# Shaping a minibinder for a KfrB domain surface

How does a small protein grip a surface where oily and charged side chains sit side by side? This site on a KfrB domain-containing protein from Betaproteobacteria posed that problem. Its helical part mixed leucine and tryptophan with histidines and acids, while its loops carried methionine, proline, lysine and arginine. Covering such a surface means displacing water from polar groups, which then need new partners.

Target sequence: MNENTFNEVASHTRLSAKQLEAAKLVLVDGKRPGEAAEIVGTIVQQVSRTTKKLLEVESELQAAGKLQSTQHHALEKAWDASYTLAVQQAREKCGEGCLVSVAEPNRQYVGEVVTKSDMHIVQSVGRDQLVIHETAKLERVPSLGAVIDVRYGQDMRRPAHVQEREKVNRRGSISR

Starting binder, 76 residues: SDKEAKKLYKRLKKMEEKVDVEKYLSPSPKDLFDFAISALKDGAYSDNLIKQAKKIYNYLLENVGEDDPELAKILQ

Predicted complex (target, then binder):
Amino acid sequence: MNENTFNEVASHTRLSAKQLEAAKLVLVDGKRPGEAAEIVGTIVQQVSRTTKKLLEVESELQAAGKLQSTQHHALEKAWDASYTLAVQQAREKCGEGCLVSVAEPNRQYVGEVVTKSDMHIVQSVGRDQLVIHETAKLERVPSLGAVIDVRYGQDMRRPAHVQEREKVNRRGSISR
Amino acid sequence: SDKEAKKLYKRLKKMEEKVDVEKYLSPSPKDLFDFAISALKDGAYSDNLIKQAKKIYNYLLENVGEDDPELAKILQ
Repeated sequence: MNENTFNEVASHTRLSAKQLEAAKLVLVDGKRPGEAAEIVGTIVQQVSRTTKKLLEVESELQAAGKLQSTQHHALEKAWDASYTLAVQQAREKCGEGCLVSVAEPNRQYVGEVVTKSDMHIVQSVGRDQLVIHETAKLERVPSLGAVIDVRYGQDMRRPAHVQEREKVNRRGSISR
Repeated sequence: SDKEAKKLYKRLKKMEEKVDVEKYLSPSPKDLFDFAISALKDGAYSDNLIKQAKKIYNYLLENVGEDDPELAKILQ
């Protein structure tokens, strides 16, 4: 269950903030009920009862067609997971202070591919500057570690041009 | 291939014309659906675009099939 679905389902219950915190650790974060009970200071039986209640309410709302967050769940979840993973891994490599930007029309981006996920790449384009690209919107998907030149036209309805550059040896020696 | 891309474009275009796709697609998948139609129309595609656009098409076909089986038959 993603966080948006959790919040929507929770809004249809009278569960306390403490009960919801414990259930969120299980249903959203994937922790075991015993771990969640310890974190929030309750018993495991209460956590299990609360998570079961939320799953029942989710099922009822979904069957009634009243659960808006899950109507687009599979595709949106895959996109969000890809985006989140790519950004998280890039920040681990670059540091907390790195800025991540989306690609913009009529822009050129030069630099190394530092991370790749199912639907995204992250490119280092300067000191502490990262750009995230959607792989479907590139002429081709570059390799991890490749130094690339990505150019978006004014019309963002066409794939960006992608050109890989030759690797340059750190010692400056270049084979001819 | 060019044949595969043209076939996919026709399928996506037919889906766009006959189905209120915003009923099933959140903003990010909808943007990609629109992008795919435009890029495939112009012959400007990649294997990755075709792969992702097929996933969107099959998702739409499944959801339309649950709501309106006769329309899903027509779309196949």

All structures and outcomes here were predicted by computation, and none was checked in the laboratory. Every mutation was in the binder, and each design was built on, and compared with, the best design so far.

## 1. Y24V

The binder's loop residue Tyr24 only grazed target His72. Changing it to valine weakened the modelled interaction, so the starting design stayed. Val24 found no steady partner, and binder Pro29 and Tyr59 lost contacts with target Leu75 and Gln71, respectively. The ring may have helped position this part of the binder.

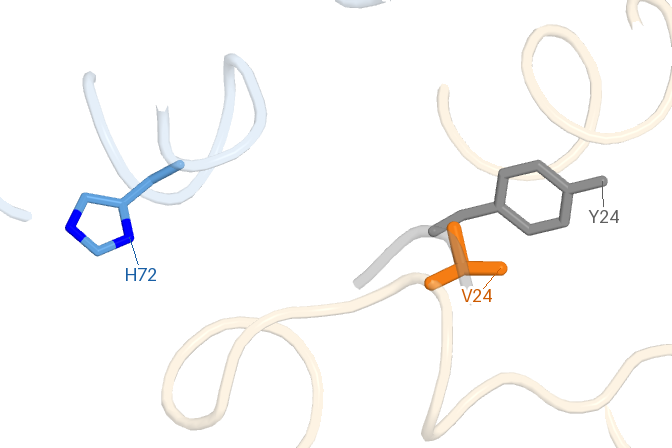
Y24V beside target His72, with the old side chain in gray, the new one in orange and the target in blue. In every panel, a dashed line is a polar contact in that particular model; only those that persist from model to model count as bonds in the text.

## 2. S26G

Ser26, in the same loop, rested against target Glu76. Glycine brought a predicted gain and was carried forward. It only brushed target His72, His73 and Glu76, and binder Ser38 and Ala39 lost contacts, so the contacts did not explain the gain. Perhaps glycine's flexible backbone let the loop settle more comfortably.

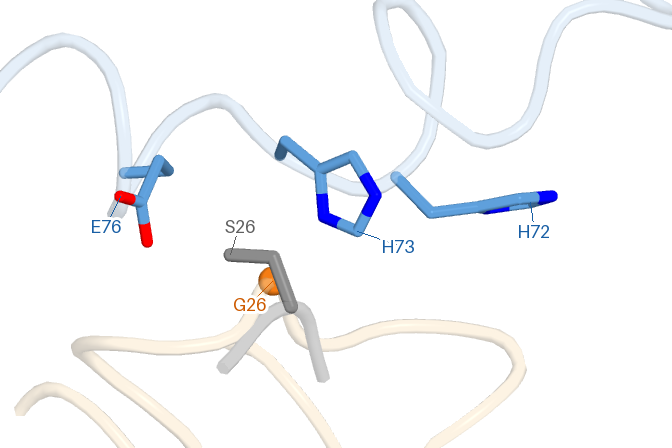
S26G with target His72, His73 and Glu76.

## 3. S28N and Q52F

Ser28 in binder helix 2 hydrogen-bonded to target Glu76 and leaned on Trp79. Gln52 in helix 3 touched target Met119 and Ala136 and hydrogen-bonded to Thr135.

The modelled interaction got stronger, and both mutations were kept. Asn28 preserved serine's contacts and also packed against target Glu76, while Phe52 retained only target Ala136. Binder Lys23 gained a backbone hydrogen bond to target His73. Asparagine's larger polar side chain may have fitted better, but neither mutation was tried alone.

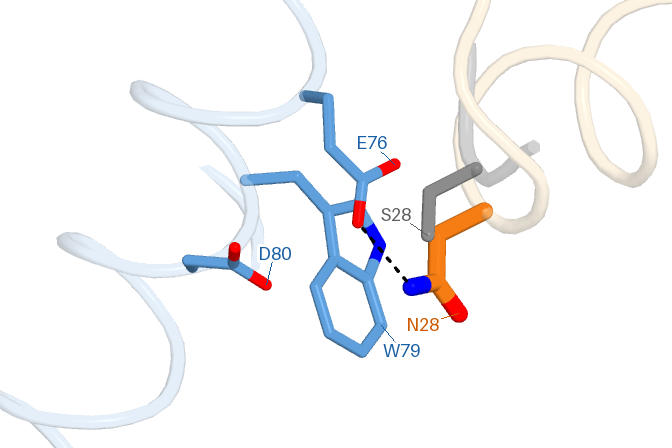
S28N with target Glu76, Trp79 and Asp80.

## 4. L49Y

Leu49 in helix 3 made glancing contact with target Ala136 and Pro159. Tyrosine gave a predicted loss and was discarded. It merely skimmed target Ala136, and binder Leu32 lost touch with target Glu134. The larger ring possibly disturbed nearby packing without adding a useful contact.

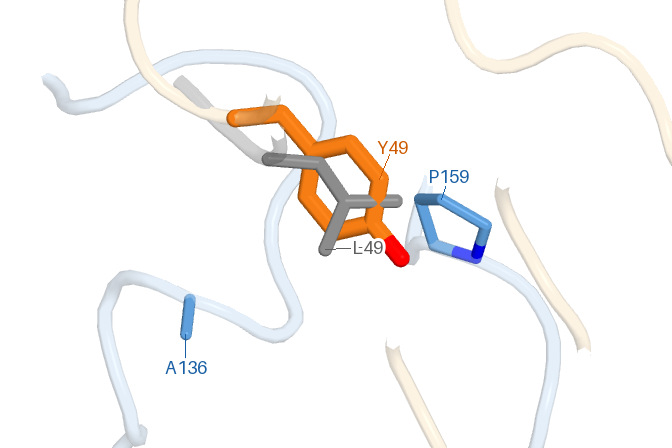
L49Y near target Ala136 and Pro159.

## 5. P29A, F35K and D67L

In helix 2, Pro29 lay against target Leu75 and Glu76, and Phe35 nestled among target Lys137, Met156, Arg157, Arg158 and Pro159. Asp67 in helix 3 hardly reached target His72.

The predicted loss was large, and all three mutations were dropped. The binder could not be placed reliably, leaving its new contacts unknown. Trading an aromatic ring for a positive charge among basic residues was a plausible cause, though the other mutations may have contributed.

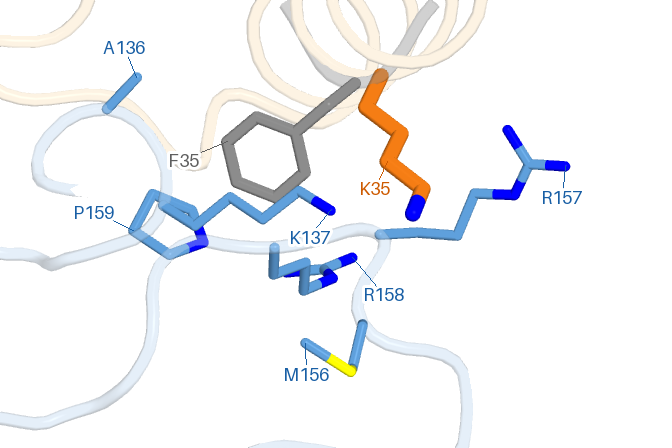
F35K, laid onto the earlier design's pose, with target Ala136, Lys137 and Met156 through Pro159.

## 6. P29I

Pro29, still against target Leu75 and Glu76, became isoleucine. The modelled interaction was about as strong as before, so proline stayed. Ile29 additionally reached target Trp79 and made a backbone hydrogen bond to Glu76; unlike proline, isoleucine has an amide hydrogen to donate. Losses elsewhere, including binder Lys23's bond to target His73, may have offset this.

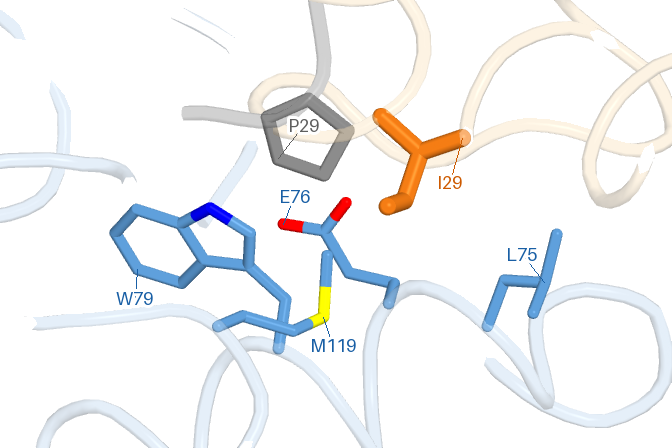
P29I with target Leu75, Glu76, Trp79 and Met119.

## 7. A44D

Ala44, in a binder loop, touched target Arg158. Aspartate produced no clear predicted change and was not kept. It did form a salt bridge with that arginine, but the attraction may have only repaid the cost of taking water from both charges.

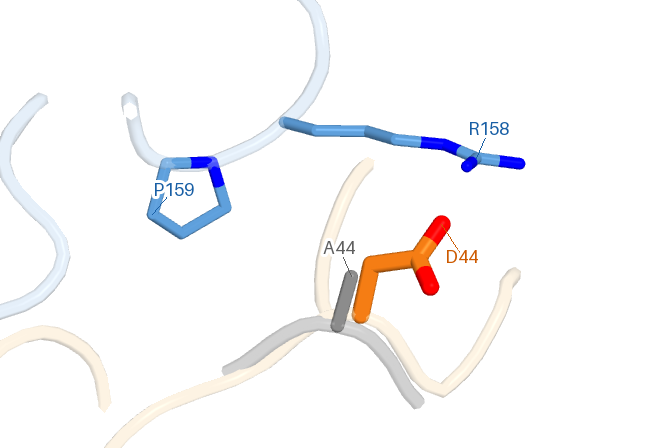
A44D beside target Arg158 and Pro159.

## 8. E22S, I37V and A44Y

Loop residue Glu22 brushed target His73, Ile37 in helix 2 had no lasting target contact, and Ala44 met target Arg158. Predicted binding held level, and the mutations were set aside. Tyr44 packed against target Arg158 and hydrogen-bonded to it, while Ser22 and Val37 had no steady partners. Again, an extra polar contact here seemed to count for little.

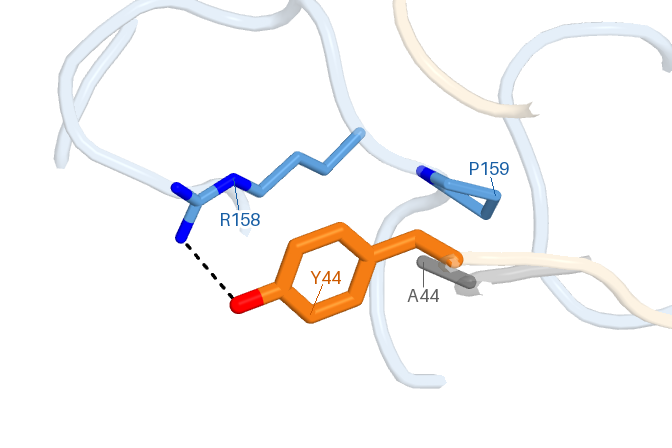
A44Y beside target Arg158 and Pro159.

## 9. P29I, F52Q and Y59E

Pro29 contacted target Leu75 and Glu76, and Phe52 touched target Ala136. Tyr59 in helix 3 lay on target Leu75 and hydrogen-bonded to the backbone of His72 and Ala74.

Together the mutations yielded a predicted gain, making this the best design so far. Ile29 again added target Trp79 and the backbone bond to Glu76, while the restored Gln52 stayed on target Ala136. Glu59 packed against target Ala74 and Leu75 and hydrogen-bonded to the latter's backbone, a role that suits a carboxylate. Binder Tyr24 and Asn48 gained hydrogen bonds to target His73 and Thr135, respectively. Since P29I alone had changed little, the gain probably needed one or both of its companions.

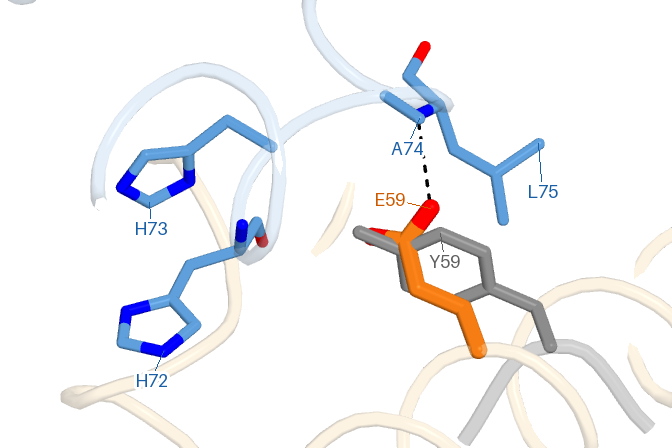
Y59E with target His72, His73, Ala74 and Leu75.

## 10. A44D and K54T

Ala44 now only skimmed target Arg158 and Pro159, and Lys54 in helix 3 had no steady target partner. The modelled interaction was essentially unchanged, and neither mutation was retained. Asp44 rested on target Pro159 without a salt bridge, and Thr54 remained uninvolved, suggesting that both positions were peripheral.

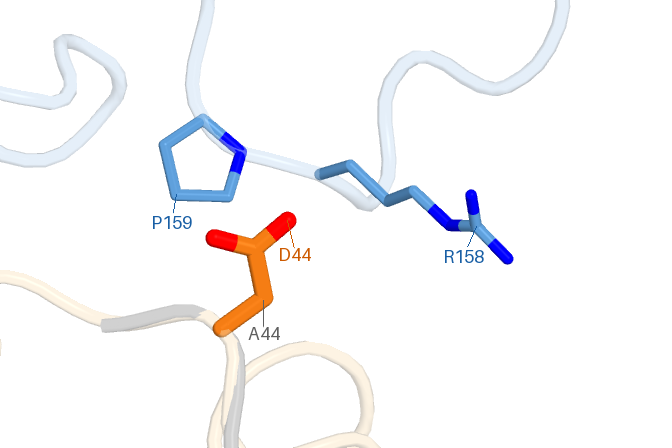
A44D with target Arg158 and Pro159.

## 11. I29S, F35V and E59R

Ile29 covered target Leu75, Glu76 and Trp79. Phe35 sat against target Lys137 and Met156 through Pro159, and Glu59 engaged target Ala74 and Leu75.

The modelled interaction became much weaker, and the design was abandoned. Ser29 hydrogen-bonded to target Glu76 but lost Trp79. Val35 touched target Ala136, Lys137 and Arg157, giving up Met156, Arg158 and Pro159. Arg59 bonded to the backbone of target Gln71 instead of Leu75. Shrinking two hydrophobic side chains likely cost packing, although the charge reversal could also have mattered.

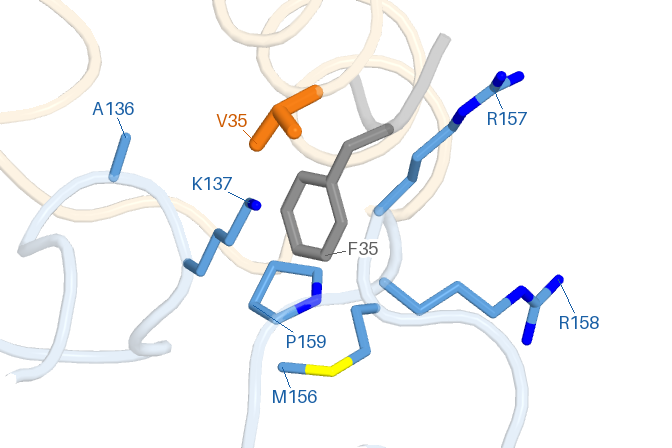
F35V among target Ala136, Lys137 and Met156 through Pro159.

## 12. Q52K and K55A

In helix 3, Gln52 touched target Ala136 and Lys55 touched target Leu75. There was no appreciable predicted gain or loss, so design 9 remained the best so far. Lys52 added a salt bridge to target Asp118 and packing with Met119, while Ala55 still reached target Leu75. Either both effects were small or they cancelled.

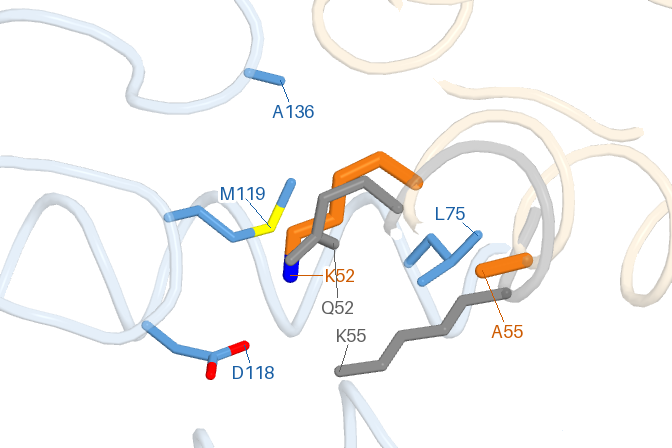
Q52K and K55A with target Leu75, Asp118, Met119 and Ala136.

## 13. K55L

Lys55, lying against target Leu75, was next changed to leucine. Predicted strength stayed about the same, and lysine remained. Leu55 met the same target residue, suggesting that lysine's hydrocarbon stem already supplied enough nonpolar contact.

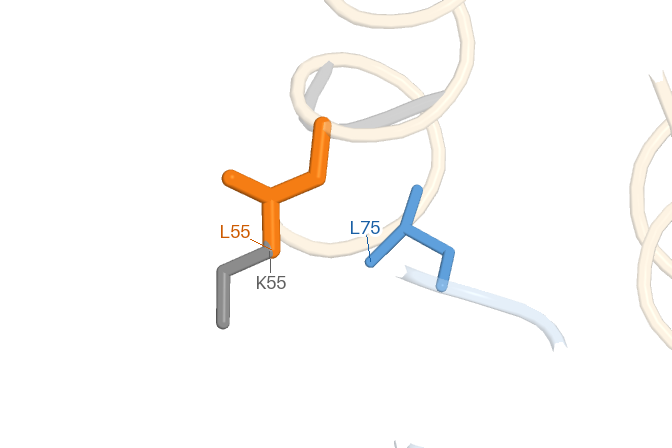
K55L beside target Leu75.

## 14. G26S, I29F and E59Y

The backbone of Gly26 hydrogen-bonded to target His73. Ile29 spanned target Leu75, Glu76 and Trp79, and Glu59 held the backbone of target Leu75.

A large predicted loss followed, and none of the mutations survived. Ser26 bonded to target Glu76 instead, Phe29 extended to target Met119, and Tyr59 bonded to the backbone of target His72. The backbone bonds from binder residues 24 and 26 to target His73, and from 28 and 29 to target Glu76, all vanished. The added bulk may have pushed this segment out of register, but no single mutation could be blamed.

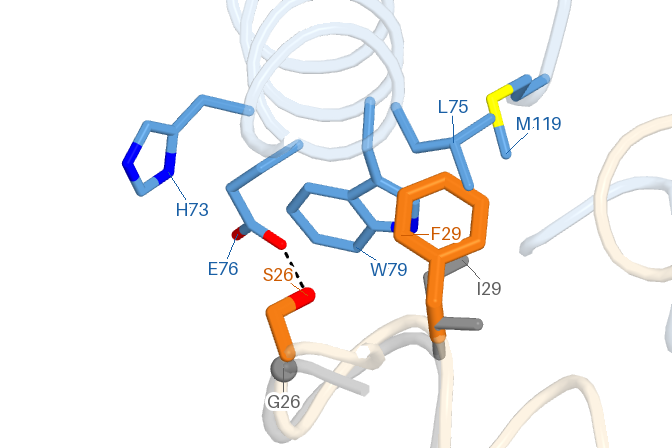
I29F and G26S with target His73, Leu75, Glu76, Trp79 and Met119.

## 15. A44D, K55L and L60A

Ala44 lightly contacted target Arg158 and Pro159, Lys55 leaned on target Leu75, and Leu60 in helix 3 had no persistent target contact. The modelled interaction hardly shifted, and the mutations were not adopted. Asp44 formed a salt bridge with target Arg158, Leu55 only grazed target Leu75, and Ala60 stayed uninvolved. As before, the salt bridge appeared to add little.

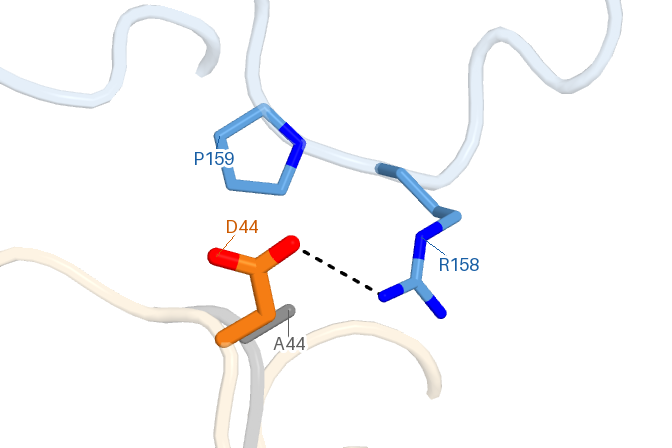
A44D near target Arg158 and Pro159.

## What this target wants from a binder

Design 9 was the best overall, with a large predicted gain over the start. It carried S26G, S28N, P29I and Y59E, with position 52 back at glutamine.

Final sequence: SDKEAKKLYKRLKKMEEKVDVEKYLGPNIKDLFDFAISALKDGAYSDNLIKQAKKIYNELLENVGEDDPELAKILQ

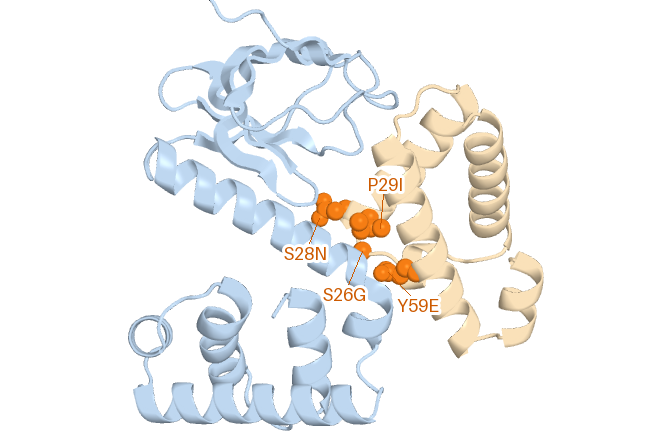
The final complex, with the target in pale blue, the binder in pale orange and side chains that differ from the start as orange spheres.

At the target's helix, the predictions favored a closely fitted binder backbone. Tyr24 and a flexible Gly26 bonded to target His73, while polar Asn28 and branched, hydrophobic Ile29 bonded to target Glu76 and covered Trp79. Binder Ile29, Lys55, Ile56 and Glu59 surrounded target Leu75, with the glutamate also holding its backbone.

At the target's loops, they favored keeping an aromatic Phe35 against target Lys137 and Met156 through Pro159. Both designs that replaced it suffered large predicted losses, though each carried other mutations. Nearby, binder Asp31 and Asp42 paired with target Lys137 and Arg158, respectively, and binder Asn48 hydrogen-bonded to target Thr135.

The predictions argued against valine at binder position 24, tyrosine at 49, shrinking 29 while replacing Phe35, and enlarging 26, 29 and 59 together. Positions 44, 52 and 55 tolerated varied side chains, but extra salt bridges at 44 or 52 brought no clear predicted benefit.